Researcher: The target is the regulatory protein GemA from Gracilinema caldarium: MESLQKQTWMKLIHTARRQLNLDDEAYRSILQGAAGVASSKDLQTSNQFDEVMKAFKNLGFRYRQKQEVILPNRASKAQIAYIKKLWDLGSRTKTEAGLRHFLQRIAHVDHVNFLTKQQASAVILALQDVTKKAQKEEPNQDSIK

The starting antibody Fv is: VH: DVQLQESGPGLVKPSQSLSLTCSVTGYSITSAGNWNWIRQFPGNKLEWMGYIGYDGSTRYNPSLKNRVSITRDTSKNQFFLKLNSVTAEDTARYYCTREILGFDYWGQGTLVTVSA VL: DIVMTQSQKFMSTSVGDRVSITCKASQNVDEFVAWYQQKPGQSPKLLIYSASSRHTGVPDRFTGSGSGTDFTLTINNMKSEDLADYFCQQDDGYPFTFGAGTKLELK

Backbone model:
């Protein structure tokens, strides 16, 4: 439990460091100032993590689609396309920021490109559940695994 | 379809711990989404307490000053709230909820009174 | 914490009216606001997510609008079953926070 949560925190923090192009001194200064730790592996609480991410956001950190590292067992192109289609059915605002926010809240990943095949299947099931009425109005919609 | 049901003692003495169970049917708590606890005080104020995610990660409201923990038992499809060192100010109706697009399924809520 | 302010605690209305309930966030929350309806003795029910997206099964007379700091829930053609408390909630940042609620009452 703790190691899975810490892995997620470290991934997000390192993504922010890369986007902001922070050298080691600046990076560690931000961690120390925001959470009182010298390394992302030393985070113990969600509150510490939140303060670190707030500091990065204040420095201009934003998620972008092409900055994400491709993970092993990555979601298929078809799964990603279907997630985007289901998102468009359920949201009146069809923004990348909206989809990214949803994935951060529900799948705990920063971008659709960070989803594994298993995570993408879980997201598809969740979106299918919340958009059932809208899907019944779409002709010939196939599930994508 | 998806149903959530809170259970636990309705009366807790000050300084003790409040423990609640949410039983979920119709959807696996390991599917994408967050499993939240929200309480409603007398006077109707709603307060988000925290969640446990489909992946087991947790997040808590800092206003609870680390008194809260949320755990789960995936084999029973249940998740749990523990709130330590309760006072009369913790008297509220406690809800468990699913978060996907908003808090879309809520339990009926269980009233917990903290009284000597 | 992001404060969600519903400036009107009570609103008087009549069946058939168009009613607008407002909510103001203490900082920019983009479109990440939801609206909930709660009737006496019941759990809150989701109406709107992402400022304007209607939850499954919510009647078309409920519409949400706004972005940034100012948000509105509008009920067109008010019906007696719409008499309830209405809460806004932001999910842009942790902790998630709710407005204090607006109670719709008959004139």
């Amino acid at each position: 439990m703790e190691s899975l949560q810490k892995q997620t925190w470290m991934k997000l923090i390192h993504t922010a460091r890369r986007q902001l192009n922070l050298d080691d001194e600046a990076y560690r200064s931000i961690l120390q100032g925001a959470a009182g730790v010298a390394s992302s592996k030393d985070l113990q609480t969600s509150n510490q993590f939140d303060e670190v991410m707030k500091a990065f956001k204040n420095l201009g950190f934003r998620y972008r689609q092409k900055q994400e590292v491709i993970l092993p067992n990555r979601a298929s192109k078809a799964q990603i396309a279907y997630i985007k289609k289901l998102w468009d059915l359920g949201s009146r605002t069809k923004t990348e920021a909206g989809l990214r926010h949803f994935l951060q809240r529900i799948a705990h990943v920063d971008h659709v490109n960070f989803l594994t095949k298993q995570q993408a299947s879980a997201v598809i099931l969740a979106l299918q559940d919340v958009t059932k009425k809208a899907q019944k109005e779409e002709p010939n919609q196939d599930s994508i695994k | 379809d998806v149903q959530l049901q809170e259970s636990g003692p309705g009366l807790v003495k000050p300084s003790q711990s409040l423990s609640l169970t949410c039983s979920v049917t119709g959807y696996s708590i390991t599917s994408a989404g967050n499993w939240n606890w929200i309480r409603q005080f007398p006077g109707n104020k709603l307060e988000w307490m925290g969640y446990i995610g489909y992946d087991g990660s947790t997040r808590y409201n800092p206003s609870l000053k680390n008194r809260v923990s949320i755990t789960r038992d995936t084999s029973k499809n249940q998740f749990f709230l523990k709130l330590n060192s309760v006072t009369a100010e913790d008297t509220a109706r406690y809800y468990c909820t699913r978060e996907i697009l908003g808090f879309d399924y809520w339990g009926q809520g269980t009233l917990v009174t903290v009284s000597a | 914490d992001i404060v969600m302010t519903q400036s009107q605690k009570f609103m008087s209305t009549s069946v058939g009216d168009r009613v607008s309930i407002t909510c103001k966030a203490s900082q920019n929350v983009d479109e990440f606001v939801a609206w909930y309806q709660q009737k006496p003795g019941q759990s809150p029910k989701l109406l709107i997510y992402s400022a304007s997206s209607r939850h499954t099964g919510v009647p078309d007379r409920f519409t949400g609008s706004g972005s940034g700091t100012d948000f509105t829930l509008t009920i067109n053609n008010m019906k007696s079953e719409d008499l309830a408390d209405y809460f806004c909630q932001q999910d842009d940042g942790y902790p998630f926070t709710f407005g204090a609620g607006t109670k719709l009452e008959l004139k």

Modeller: All structures and binding effects here come from computation rather than measurement.

Researcher: Numbering each chain sequentially, with HC for heavy and LC for light, what does LC F96L do?

Modeller: It is predicted to improve binding and becomes the running best. Leucine in CDR-L3 rests against target Arg105, as phenylalanine did. The arginine, however, trades hydrogen bonds to the backbone of LC Asp91 and Asp92 for a salt bridge with HC Glu99 and a hydrogen bond with LC Tyr94. The smaller side chain may let it reach that acidic partner.

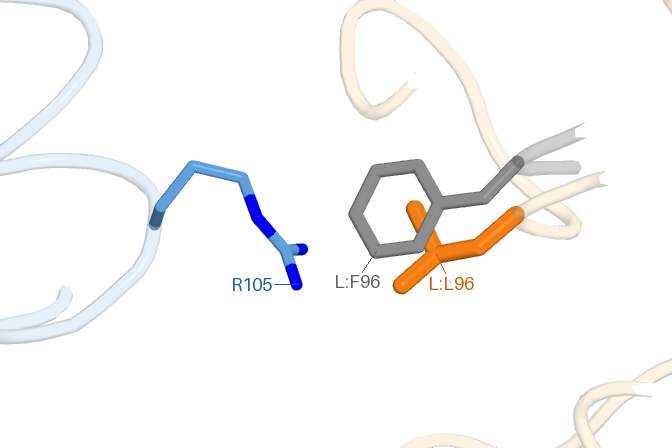
LC F96L beside target Arg105, with the old side chain gray, the new one orange and the target blue. Each close-up shows one of several predicted models, with close polar atoms joined by dashes; some don't hold up in repeat predictions, and the text doesn't count them.

Researcher: What about HC Y51E+Y54D+S57R in CDR-H2?

Modeller: Computed binding goes down sharply, so the edits are dropped. HC Tyr54 lay against target Ala107, His108 and Ala122, HC Ser57 hydrogen-bonded to that histidine, and HC Tyr51 made only glancing contact. The variant cannot be placed reliably. Charged replacements may suit this patch poorly, but no single edit can be blamed.

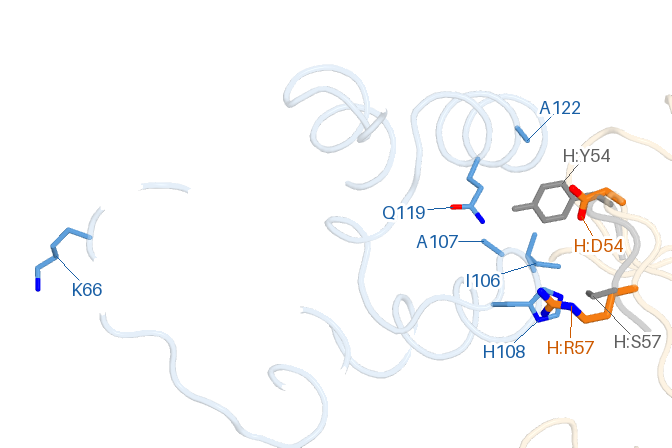
HC Y54D+S57R near target Ala107, His108 and Ala122.

Researcher: And LC S53D in CDR-L2?

Modeller: Predicted binding is about unchanged, and serine stays. Aspartate keeps the hydrogen bond to the backbone of target Arg92 and adds one to target Ser91, while LC Ser52 loses its bond to the arginine. Gain and loss may cancel.

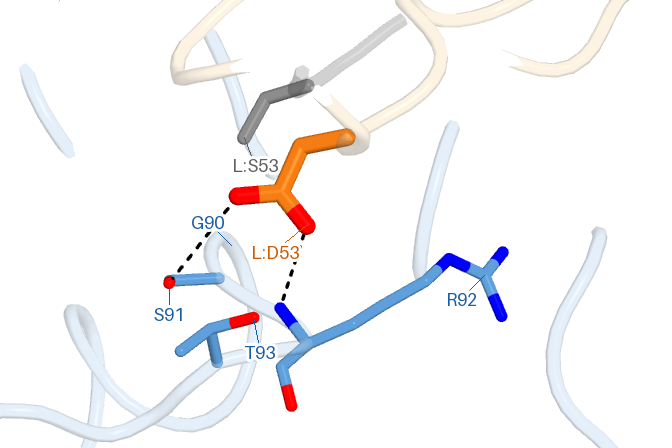
LC S53D with target Ser91, Arg92 and Thr93.

Researcher: How does HC S31H + LC D92Q fare?

Modeller: The pair is superior by the score and is carried forward. In CDR-H1, histidine settles against target Leu125, which serine only grazed. LC residue 92 still just brushes target His101, while neighbouring LC Asp91 gains contact with target Arg105. Covering the leucine plausibly helps, though this step does not separate the edits.

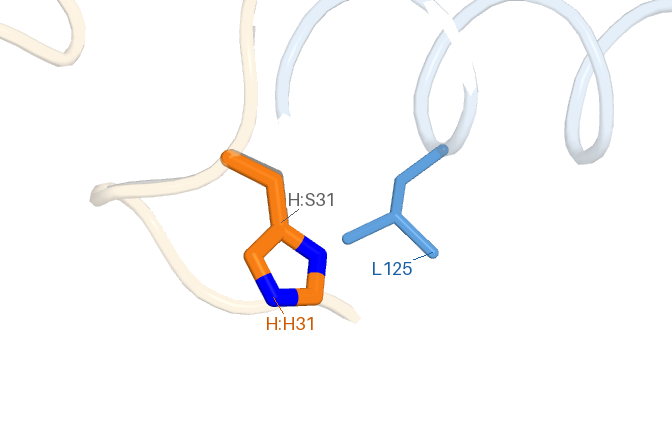
HC S31H beside target Leu125, with the old binder laid onto the new pose.

Researcher: What happens with HC G33V+E99K?

Modeller: This variant is predicted to bind far more weakly and is discarded. HC Gly33 in CDR-H1 skimmed target Ile106, and HC Glu99 in CDR-H3 paired with target Arg105. No dependable pose emerges, but lysine would put a positive charge beside that arginine, a likely cost whatever valine contributes.

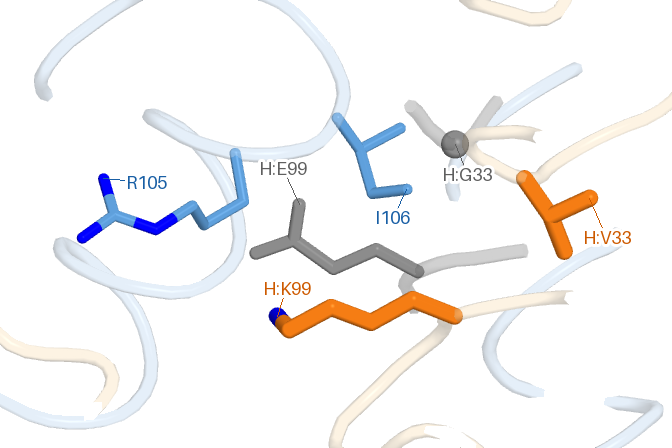
HC G33V+E99K with target Arg105 and Ile106.

Researcher: And HC Y27M+A32D+G33M + LC F32R, across CDR-H1 and CDR-L1?

Modeller: It is far inferior by the score, so the running best stands. HC Tyr27 touched target Asp129, HC Ala32 sat against target Ala122 and Val123, and LC Phe32 covered target Gly98 and His101. Putting charges into snug, largely nonpolar contacts could be costly, although the new arrangement is too uncertain to tell.

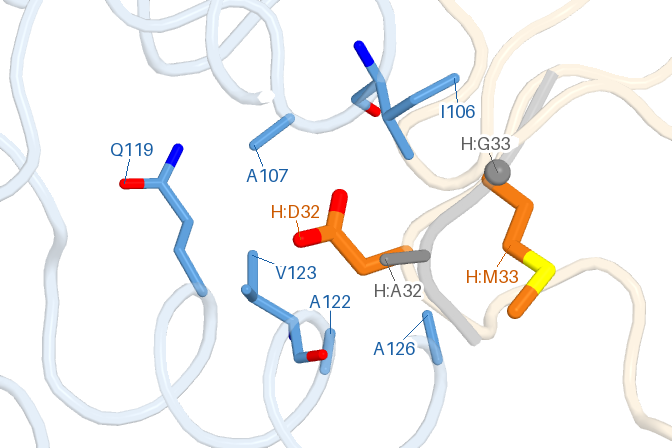
HC A32D+G33M laid onto the earlier pose, near target Ile106, Ala122 and Val123.

Researcher: What does HC G33F do alone?

Modeller: It is predicted to impair binding, and glycine is retained. The ring reaches target Ala126 and Asp129, but HC Tyr27 loses contact with that aspartate and HC Asn34 loses its hydrogen bond to target His108. Like charges also approach: HC Arg98 nears target Lys133, and HC Asp104 nears target Asp129. These costs seem to outweigh the added packing.

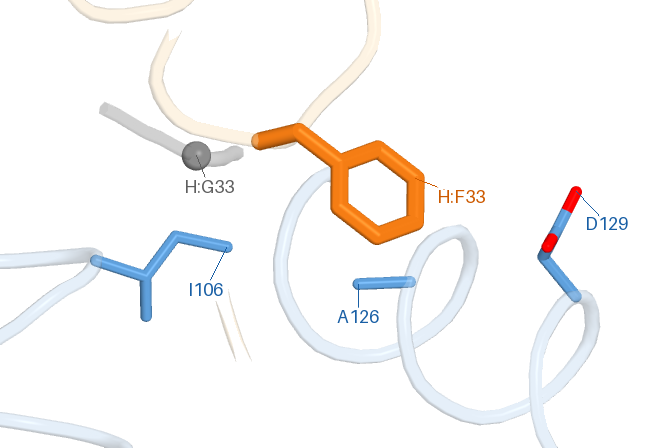
HC G33F with target Ile106, Ala126 and Asp129.

Researcher: How about HC G33I+Y54S+E99Y+I100M?

Modeller: Computed binding goes down steeply, and none is kept. The edits remove the HC Tyr54 ring, the charge that paired with target Arg105, and the isoleucine nestled against target Phe102, Ala126 and Val130. Without a trustworthy pose, their shares of the loss remain unknown.

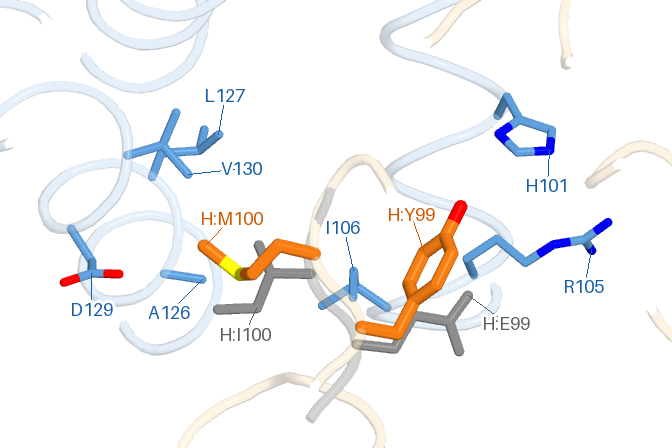
HC E99Y+I100M near target Arg105, Ala126 and Val130.

Researcher: What comes of HC R59P + LC S52D?

Modeller: The pair is inferior by the score and is set aside. HC residue 59 has no persistent target contact in either form, and LC residue 52 stays peripheral. Elsewhere, packing is lost between HC Tyr54 and target His108, and between LC Tyr94 and target Arg105. Proline might distort CDR-H2, but the edited residues' own contacts explain little.

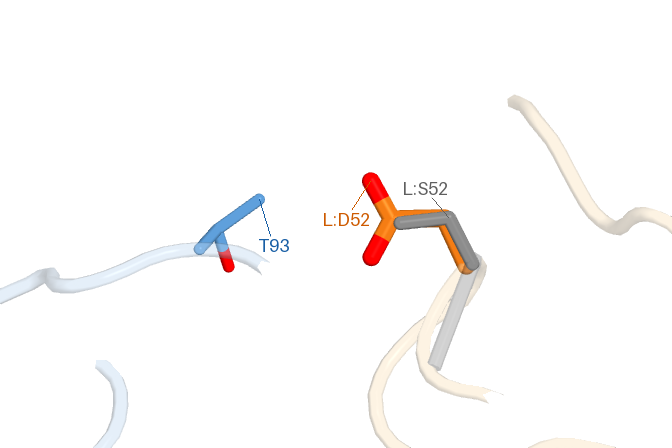
LC S52D beside target Thr93.

Researcher: And HC I100N+L101F + LC S53D?

Modeller: This combination is predicted to bind more weakly, leaving the running best in place. In CDR-H3, phenylalanine keeps leucine's contacts with target Trp87, Phe102 and Val130 and adds Leu127. Asparagine hydrogen-bonds to the backbone of target Ala126 but gives up isoleucine's contacts with target Phe102 and Val130. LC Asp53 leans on target Arg92. The lost nonpolar packing may matter, as may HC Tyr54 losing its bond to target Ala107.

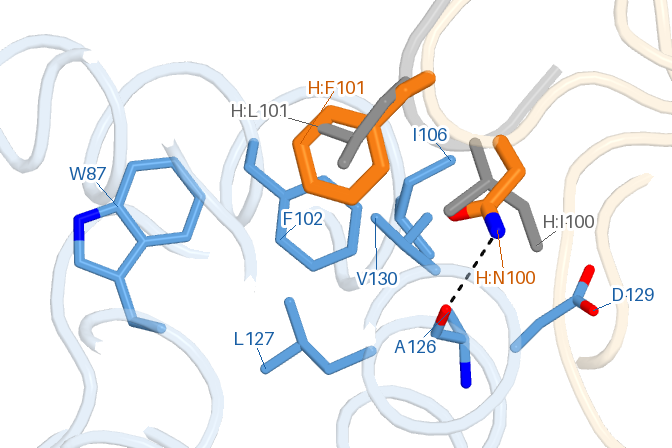
HC I100N+L101F among target Trp87, Phe102, Ala126, Leu127 and Val130.

Researcher: What about HC N34T in CDR-H1?

Modeller: That edit alone is predicted to impair binding severely, so asparagine stays. Its amide hydrogen-bonded to target His108 and the backbone of target Arg105. The variant has no reliable placement; threonine, shorter and branched, probably cannot reproduce that geometry.

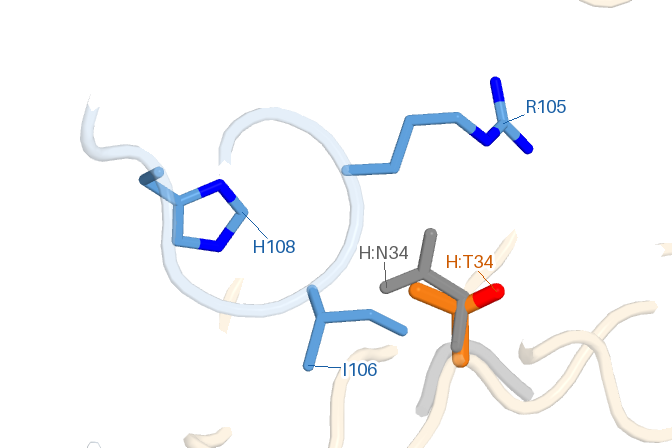
HC N34T with target Arg105, Ile106 and His108.

Researcher: What does HC G33F+I100N give?

Modeller: Computed binding stays about level, and the pair is not adopted. The ring again meets target Ala126 and Asp129, while asparagine exchanges isoleucine's packing for a bond to the backbone of target Ala126. Since HC G33F alone was unfavorable, asparagine appears to offset its cost, perhaps by accommodating the ring.

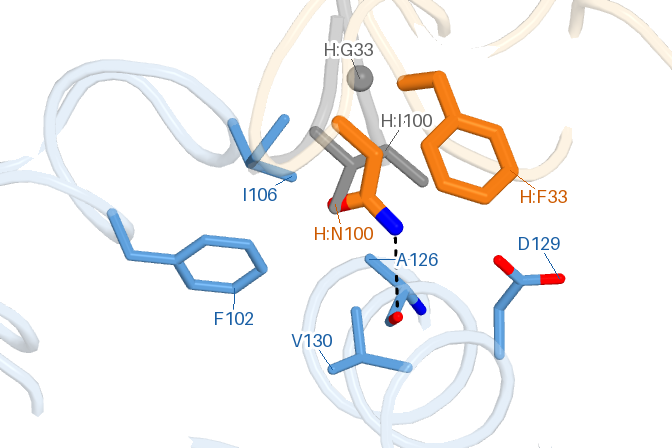
HC G33F+I100N near target Phe102, Ala126 and Asp129.

Researcher: And HC H31F+L101F + LC S53D?

Modeller: Computed binding goes up, making this the running best. HC Phe31 maintains contact with target Leu125. HC Phe101 extends leucine's reach to target Gly90 and Leu127, and LC Asp53 hydrogen-bonds to the backbone of target Arg92. Fuller coverage of the hydrophobic patch is a plausible reason, though no edit is isolated.

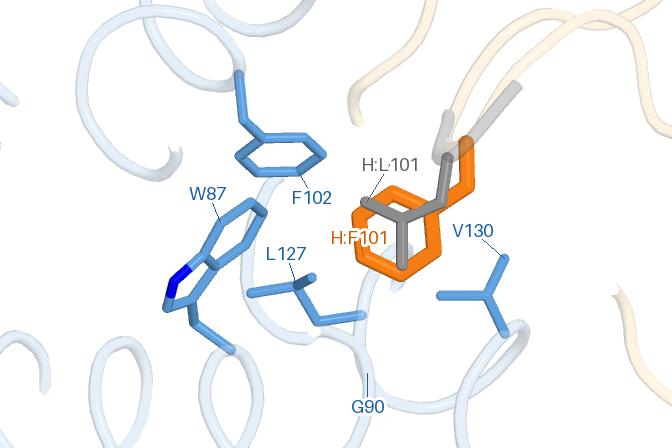
HC L101F with target Trp87, Gly90, Phe102, Leu127 and Val130.

Researcher: How does HC F31S+G33F+S57N+I100N compare?

Modeller: It is predicted to bind more tightly, and all these edits are kept. The pose shifts, with HC Phe33 against target Ala126 and Asp129, HC Asn100 bonded to that alanine's backbone, and HC Tyr54 gaining target Ile106. Meanwhile, HC Ser31 only grazes target Leu125, and HC Asn57 lacks serine's bond to target His108. HC G33F+I100N was neutral earlier, so the gain may depend on the accompanying edits, or on HC Phe101 and LC Asp53 now being present.

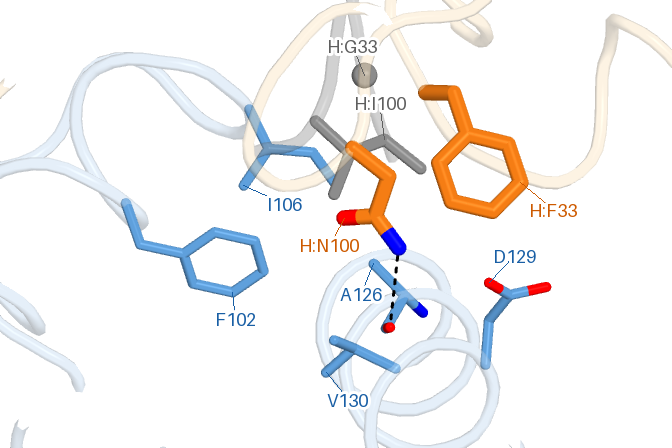
HC G33F+I100N with target Ile106, Ala126, Asp129 and Val130.

Researcher: What about HC A32G+F101L+G102S + LC D53N?

Modeller: By the score it is far inferior, and it is rejected. HC Ala32 touched target Ala122, HC Phe101 filled the hydrophobic patch, and LC Asp53 hydrogen-bonded to target Thr93. HC Gly102 had no lasting contact but may help shape CDR-H3. No credible pose shows the cause, and leucine at HC 101 was tolerated earlier.

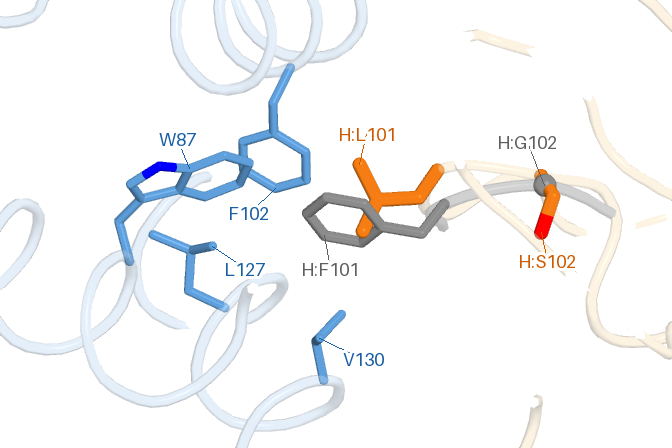
HC F101L+G102S near target Trp87, Phe102, Leu127 and Val130.

Researcher: Which design is best overall?

Modeller: It carries HC G33F+S57N+I100N+L101F and LC S53D+D92Q+F96L, with HC 31 back to serine. Its interface is confidently modelled, and it is predicted to bind far more tightly than the start: VH: DVQLQESGPGLVKPSQSLSLTCSVTGYSITSAFNWNWIRQFPGNKLEWMGYIGYDGNTRYNPSLKNRVSITRDTSKNQFFLKLNSVTAEDTARYYCTRENFGFDYWGQGTLVTVSA VL: DIVMTQSQKFMSTSVGDRVSITCKASQNVDEFVAWYQQKPGQSPKLLIYSASDRHTGVPDRFTGSGSGTDFTLTINNMKSEDLADYFCQQDQGYPLTFGAGTKLELK

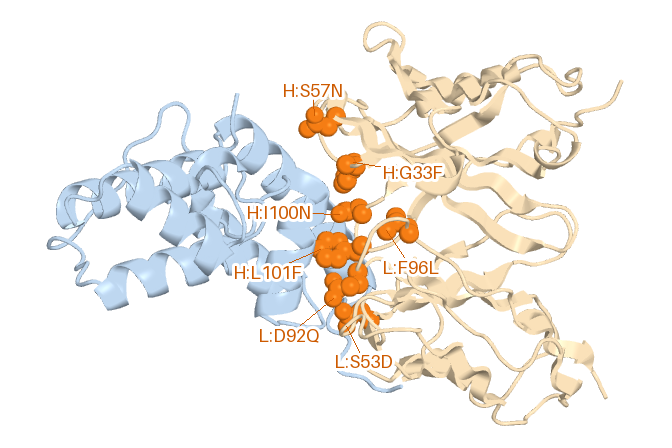
The final complex, with the target pale blue, the binder pale orange and side chains that differ from the start as orange spheres.

Researcher: What does this target want from a binder?

Modeller: The predictions favor acidic and hydrogen-bonding partners around target Arg105: HC Glu99, LC Asp91 and LC Tyr94, with HC Asn34 reaching its backbone. Single edits support leucine over phenylalanine at LC 96 and, strongly, asparagine over threonine at HC 34.

They also favor a large hydrophobic residue at HC 101 against target Trp87, Phe102, Leu127 and Val130, aromatic rings at HC 54 and LC 32, and alanine at HC 32, although that evidence comes from combined edits. HC Arg98 pairs with target Asp129, and LC Asp53, neutral when tried alone, engages the target's Arg92 and Thr93 loop.

Phenylalanine at HC 33 and asparagine at HC 100 are best treated as a pair whose value depends on its surroundings. The predictions argue against that ring alone, and against combinations that remove the acid at HC 99 or put charges into the close packing of CDR-H1 and CDR-H2.